The target was a GCN5-related N-acetyltransferase from Paludibacter, or possibly one domain of it. The binding site consisted mainly of loops and the start of a helix, with nonpolar side chains lying among acidic ones.

Target sequence: MLSFHRINNVSDLLFSNLFNLYALAFPTAERRTWAGLEYELNYEKRFFAQAILRDEKFVGLLNYWTFDRFFYIEHFAVSPTMRDQHIGTEALKMFKEQTKLPVVFEVEMPVDTTAIRRIQFYERLGFSVISHNYAQPPYEGDDFLIPMQLMCNDKHFAETHFGLIKETLYDKVYHYKEDRPLTPKEELESS

Starting design, a 93-residue minibinder: MSQEELDKKYKDLDEMLTDILGDMSDKQVAKYMVYLIERMAENKATLEMVEKLENIFKKIAKKRNPKVFEDGFKEVEEIKKEVKEREEKEKKQ

Predicted starting complex, target first:
Amino acid sequence: MLSFHRINNVSDLLFSNLFNLYALAFPTAERRTWAGLEYELNYEKRFFAQAILRDEKFVGLLNYWTFDRFFYIEHFAVSPTMRDQHIGTEALKMFKEQTKLPVVFEVEMPVDTTAIRRIQFYERLGFSVISHNYAQPPYEGDDFLIPMQLMCNDKHFAETHFGLIKETLYDKVYHYKEDRPLTPKEELESS
Amino acid sequence: MSQEELDKKYKDLDEMLTDILGDMSDKQVAKYMVYLIERMAENKATLEMVEKLENIFKKIAKKRNPKVFEDGFKEVEEIKKEVKEREEKEKKQ
């Protein structure tokens, strides 16, 4: 039976398991440092780190943000030693059942078979690629943006409110300021 | 994957990248090329897949400023060596 275990600080017994998988699964440029993640746990009220447990054993992580109109999954990984494909499916189904708002996340561009299979996996779970062009801001003060795709399980919401989603992620998750001010319409959509 | 399926996939990718990259500077495009190919290697892509994506970026570099891409292409050659070594090791197993 899968369950979520919320990690509130780095002294949690499961934090090192979560961070070890996190560092293994995500390149340095696509994740926070240990100190960065500790800061998020201590000070970001909207941020949640979760261990995924199967029969009380650590099998994965699902770190997410709560916003007024959507949830954002920042990092999601299942331990490679747990090659049961159902863990990822069950965890996402369980997460969607707990949330009453659209769920949004970033995916790699489909440049290889593995990246394509990840998108297909999420599509089978009811997520759709959003048609708007998106780029992930850097976690550090680098000026390089990484083109990626957004996926959401409410395509209509994500297509019609893309500006709100982008501004929220850029501002609250990445603390990144674009070169131009928002238009009045874009400001209204972000509320 | 058949050769025909692979060729279609990378034609579709070429069109997608052309749309996305239009707003990026030559320096940003060169950095993005290296990032993508590094991700392909980490995702266990074949040397053939890496070379097809590299060829897309060679065409892009010709249309832009080829000198800006020189260091990026050197990095890609190192990644290709690693991918080739992995494939050769897997054949021995």

All structures were computed, and every statement about binding rests on a prediction of interface quality, with nothing measured.

The starting binder used mainly its first two helices. Its Y10, L13, L36 and M40 gathered around target V111, while I20, M24 and Y32 met target P147. Binder Y35, R39 and N43 made polar contacts with acidic target residues. Each variant was made from the working design, the best up to that point, and compared with it.

## Variant 1: L53→M

L53→M left predicted binding about the same. L53, in the binder's third helix, had no steady target contact, whereas the longer, flexible methionine reached target V111. That addition and small shifts elsewhere brought no net benefit, and leucine was retained.

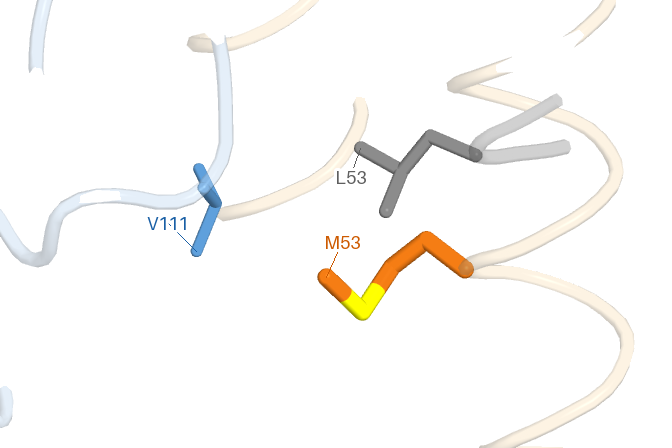
L53→M is shown near target V111, with the old side chain in gray, the new one in orange and target residues in blue. Here and below, any dashes link polar atoms that lie close in one sampled model; some don't hold up in repeat predictions, and the text doesn't count them.

## Variant 2: M24→I

M24→I was predicted to weaken binding. In the loop between the binder's first two helices, methionine had rested against target P147, but isoleucine made no lasting contact. The shorter, branched side chain may have lacked the reach or flexibility to fit there. M24 stayed.

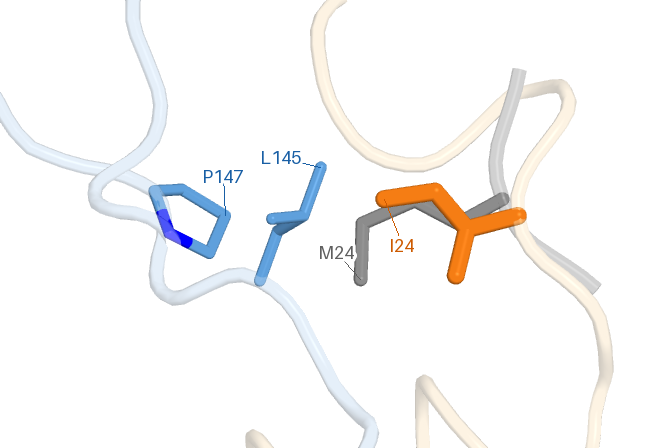
M24→I is shown with target L145 and P147.

## Variant 3: D19→G

With D19→G, binding was predicted to strengthen. Aspartate and glycine at this position in the binder's first helix both only grazed target N133, so the contacts did not explain the gain. Removing a negative charge near a site with several acidic residues may have helped, as may the extra room. The variant became the working design.

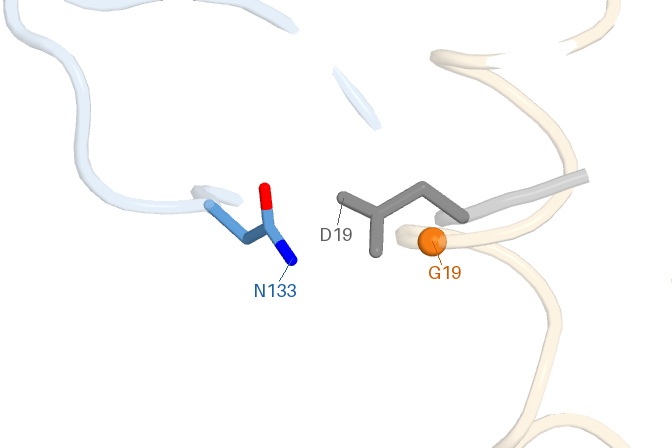
D19→G is shown beside target N133.

## Variant 4: K9→L

K9→L was predicted to strengthen binding. Both side chains lay against target I116 from the binder's first helix. Leucine probably suited this nonpolar partner better, since it offers a hydrocarbon surface without a charged tip that needs water. The mutation was carried forward, and the working design now held D19→G + K9→L.

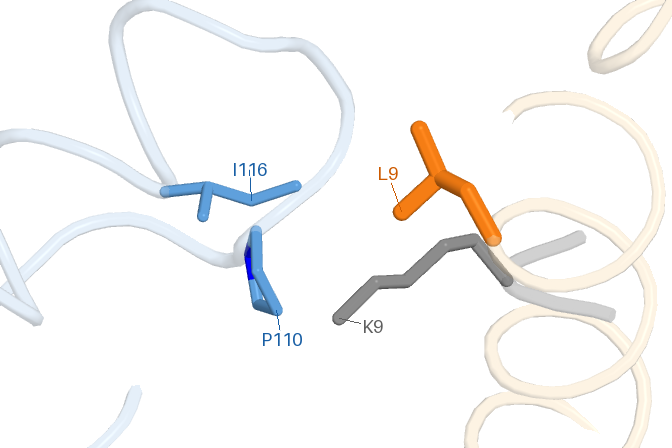
K9→L is shown with target P110 and I116.

## Variant 5: M24→Q

The prediction for M24→Q was weaker binding. Glutamine left target P147 for L145, touching it and hydrogen bonding to its backbone. Binder L17 and L21 came into contact with P147, while backbone hydrogen bonds from binder G19 to target N133 and from binder Y32 to P147 disappeared. As with isoleucine, the substitute apparently could not reproduce the fit of methionine, which was kept.

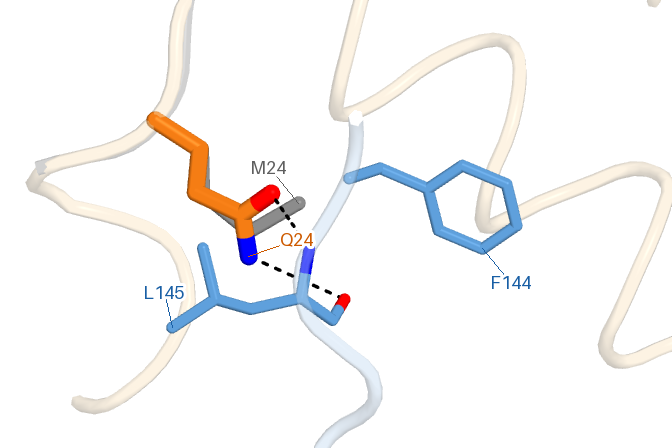
M24→Q is shown with target F144 and L145, with the old binder laid onto the new pose.

## Variant 6: Y10→M

Y10→M was predicted to weaken binding greatly. Tyrosine, in the binder's first helix, had hydrogen bonded to the backbone of target V111. Methionine has no hydroxyl and kept no steady contact. Other links also went, including binder Y32 to the P147 backbone and binder A45 to target D112, suggesting that the tyrosine helped seat the wider interface. The mutation was discarded.

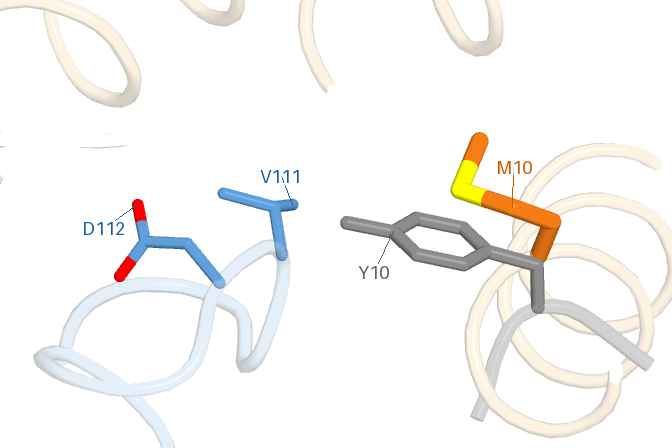
Y10→M is shown with target V111 and D112.

## Variant 7: D14→A

Predicted binding hardly changed with D14→A. Neither residue at this position in the binder's first helix had a steady target contact, although binder Y10 gained some packing against target V111. Removing a negative charge was evidently not useful everywhere on the helix. D14 remained.

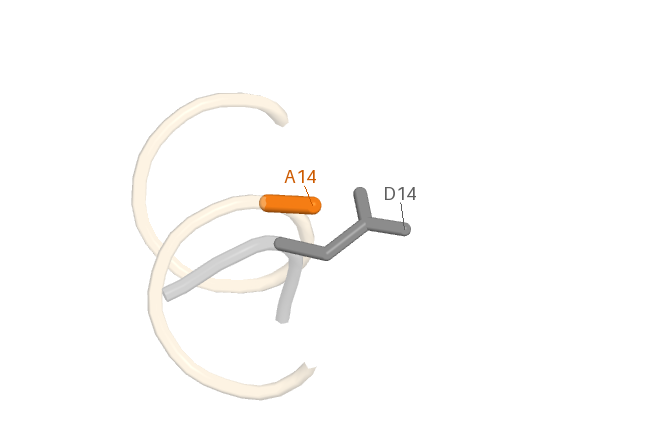
D14→A is shown with no target residue close enough to be drawn.

## Variant 8: L36→Y

L36→Y brought a large predicted weakening of binding. Leucine, in the binder's second helix, had touched target V111. Tyrosine also reached M109 and P147 and hydrogen bonded to the P147 backbone. However, binder Y32 lost its own bond to that backbone, and binder N43 lost its hydrogen bond to target E108 and its packing on D112. The bulky ring probably made its contacts by displacing better ones, and it was not adopted.

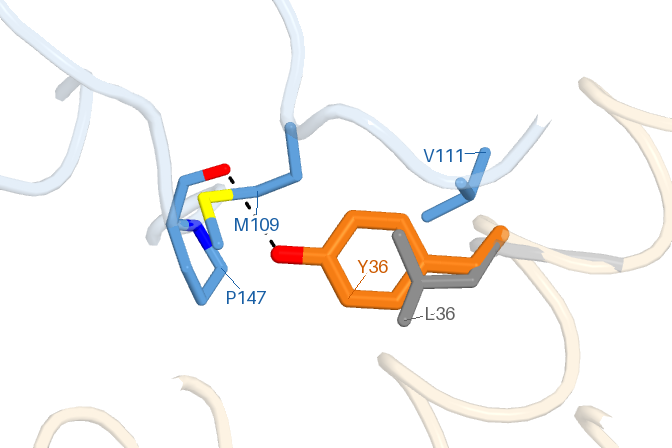
L36→Y is shown with target M109, V111 and P147.

## Variant 9: S2→T

S2→T had no appreciable effect on predicted binding. The position lay in the binder's N-terminal loop, where neither small polar residue engaged the target steadily. The working design kept serine.

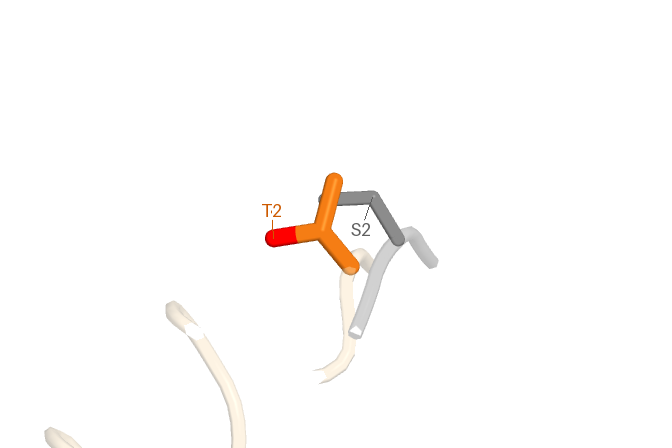
S2→T is shown with no target residue near enough to appear.

## Variant 10: M16→L

After M16→L, predicted binding was essentially unchanged. From the binder's first helix, leucine covered target M109 and P110 just as methionine had. This nonpolar patch seemed to accept either medium-sized hydrophobic side chain. With no advantage in switching, M16 was retained.

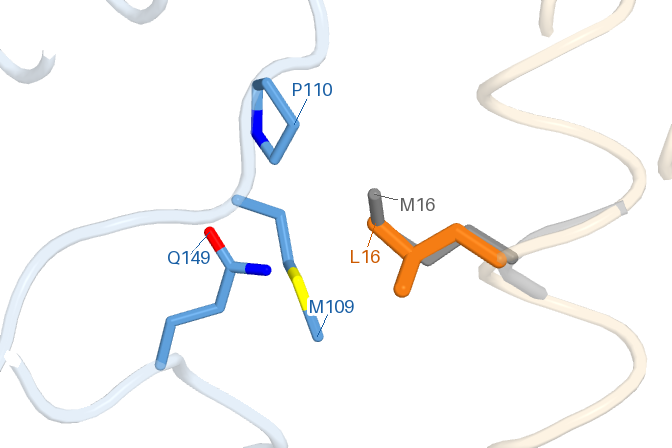
M16→L is shown with target M109, P110 and Q149.

## Variant 11: L13→P

Binding was predicted to weaken sharply with L13→P. Leucine had packed against target V111, and proline lost that contact. Binder M16 also came away from target M109 and P110, and binder G19 no longer bonded to N133. Proline cannot donate a backbone hydrogen bond, so it likely distorted the first helix and disturbed the contacts along it. The variant was set aside.

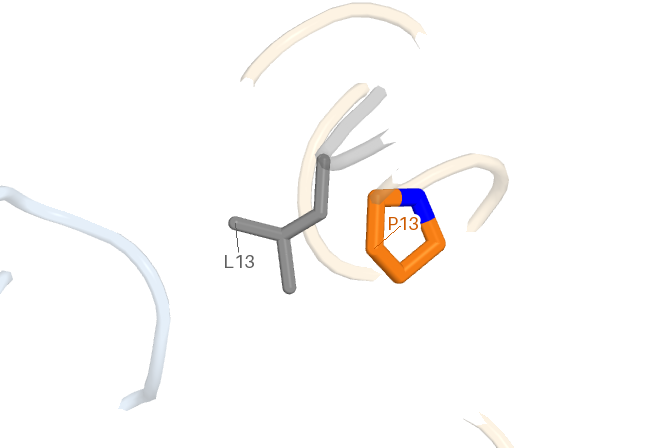
L13→P is shown with the old binder laid onto the new pose and no target residue close enough to be drawn.

## Variant 12: Q28→L

Q28→L made little difference to predicted binding. In the binder's second helix, glutamine and leucine each only brushed target F144, perhaps too lightly for added hydrophobicity to count. Binder M24 lost its contact with target P147 at no evident cost, so that contact alone may not explain the earlier results at position 24. Q28 was kept.

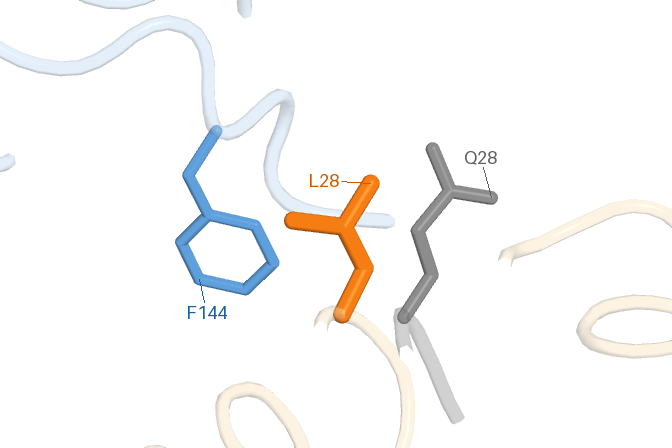
Q28→L is shown beside target F144.

## Variant 13: Y10→V

For Y10→V, the prediction was a severe weakening of binding. The short, nonpolar valine lost the hydrogen bond to the target V111 backbone and found no other steady contact. As with methionine, the links from binder Y32 to P147 and from binder A45 to D112 vanished too. Both results pointed to a need for tyrosine, although neither separated the role of its hydroxyl from that of its ring. Y10 stayed.

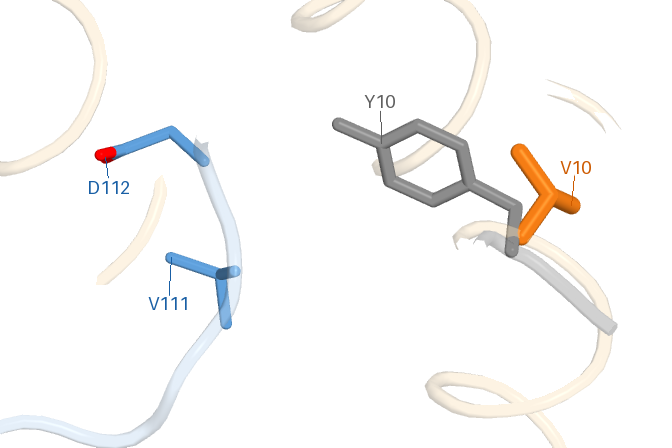
Y10→V is shown with target V111 and D112.

## Variant 14: L13→W

L13→W was predicted to weaken binding markedly. Tryptophan kept leucine's contact with target V111 and added a hydrogen bond to its backbone, but binder Y10 lost its own bond there. Contacts from binder M16 to target P110 and from binder Y32 to the P147 backbone were also lost. The large ring probably crowded its neighbours, and its new bond did not compensate. Leucine was retained.

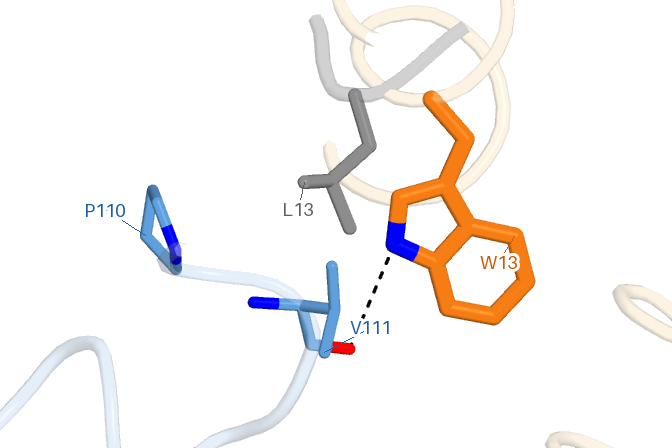
L13→W is shown with target P110 and V111.

## Variant 15: L13→V

Predicted binding held roughly steady with L13→V. Valine still packed against target V111, and only the contact between binder A45 and target D112 was lost. Taken with proline and tryptophan, this suggested that the position needed a modest aliphatic side chain that left the helix and its neighbours undisturbed. The working design kept L13.

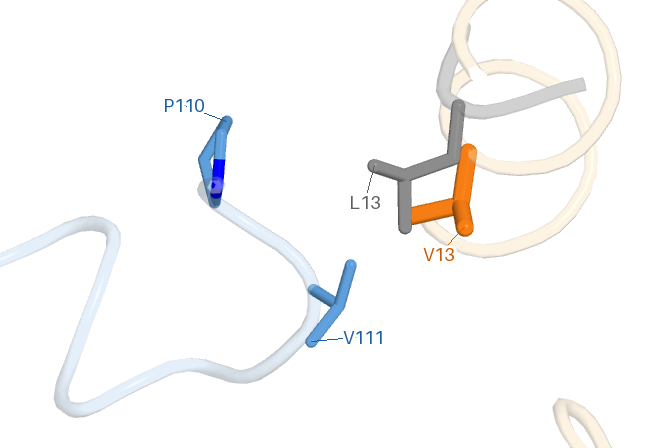
L13→V is shown with target P110 and V111.

## Variant 16: L36→T

L36→T left binding about where it had been in the prediction. The smaller threonine made only marginal contact with target V111. Binder G19 and Y32 lost their hydrogen bonds to the target and Y32 left F144, while binder Y35 gained target A29 and F144 and binder I20 gained N133. These exchanges may have balanced out. The position appeared to tolerate a smaller residue far better than the bulk of tyrosine, but L36 remained.

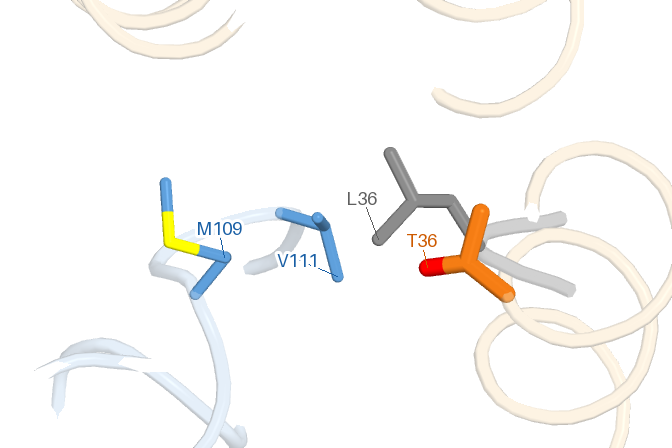
L36→T is shown with target M109 and V111.

## Variant 17: M1→T

No clear change in predicted binding followed M1→T. The binder's N-terminal methionine had rested on target T113, which the shorter threonine scarcely reached. This peripheral contact apparently contributed little, and the mutation was not carried forward.

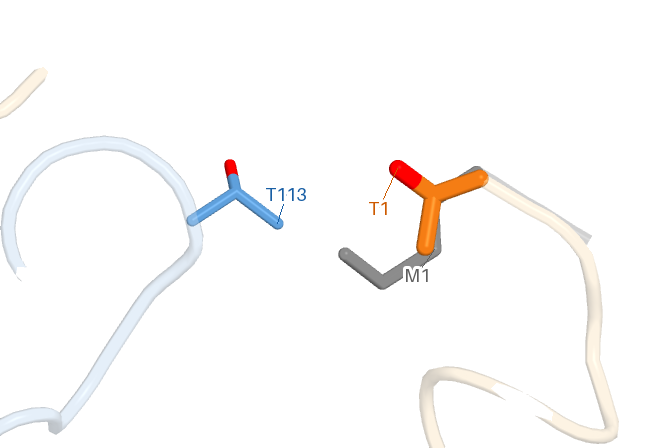
M1→T is shown beside target T113.

## Final design and preferences of the target

The best design overall carried D19→G + K9→L. It was predicted to bind far more strongly than the starting design, and its interface was modelled with confidence.

Final sequence: MSQEELDKLYKDLDEMLTGILGDMSDKQVAKYMVYLIERMAENKATLEMVEKLENIFKKIAKKRNPKVFEDGFKEVEEIKKEVKEREEKEKKQ

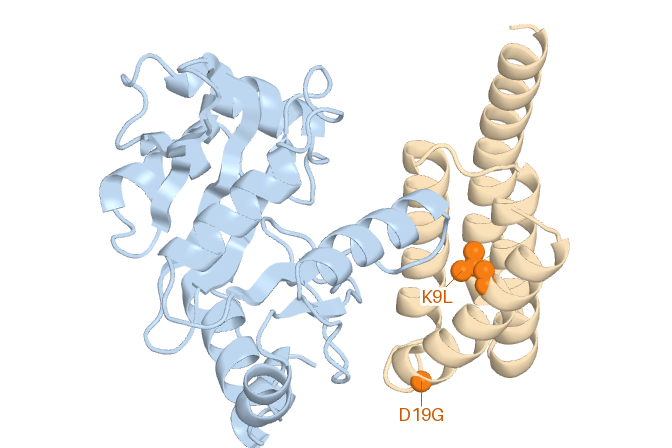
The whole final complex is shown with the target in pale blue, the binder in pale orange and the side chains that differ from the start as orange spheres.

The predictions favored a binder built around target V111, with Y10 hydrogen bonding to its backbone and medium-sized nonpolar residues at binder positions 13 and 36 packing against it. Valine was tolerated at 13 and threonine at 36. They also favored leucine over lysine at 9, facing target I116, glycine over aspartate at 19, beside N133, and methionine at 24, near P147. Either methionine or leucine served at 16, against target M109 and P110.

Other contacts persisted in the final model but were not tested by mutation. Binder I20, K31, Y32 and M40 packed against the nonpolar surface formed by target M109, V111, F144 and P147. On the polar side, binder Y35 hydrogen bonded to target E30, R39 formed a salt bridge with E108 despite the nearby R118, and N43 bonded to E108, D112 and T114.

The predictions argued against replacing Y10, putting proline into the first helix at 13, and placing large aromatic residues at 13 or 36. At this site, they favored side chains that fitted the available space over those that gained a new hydrogen bond at the expense of existing contacts.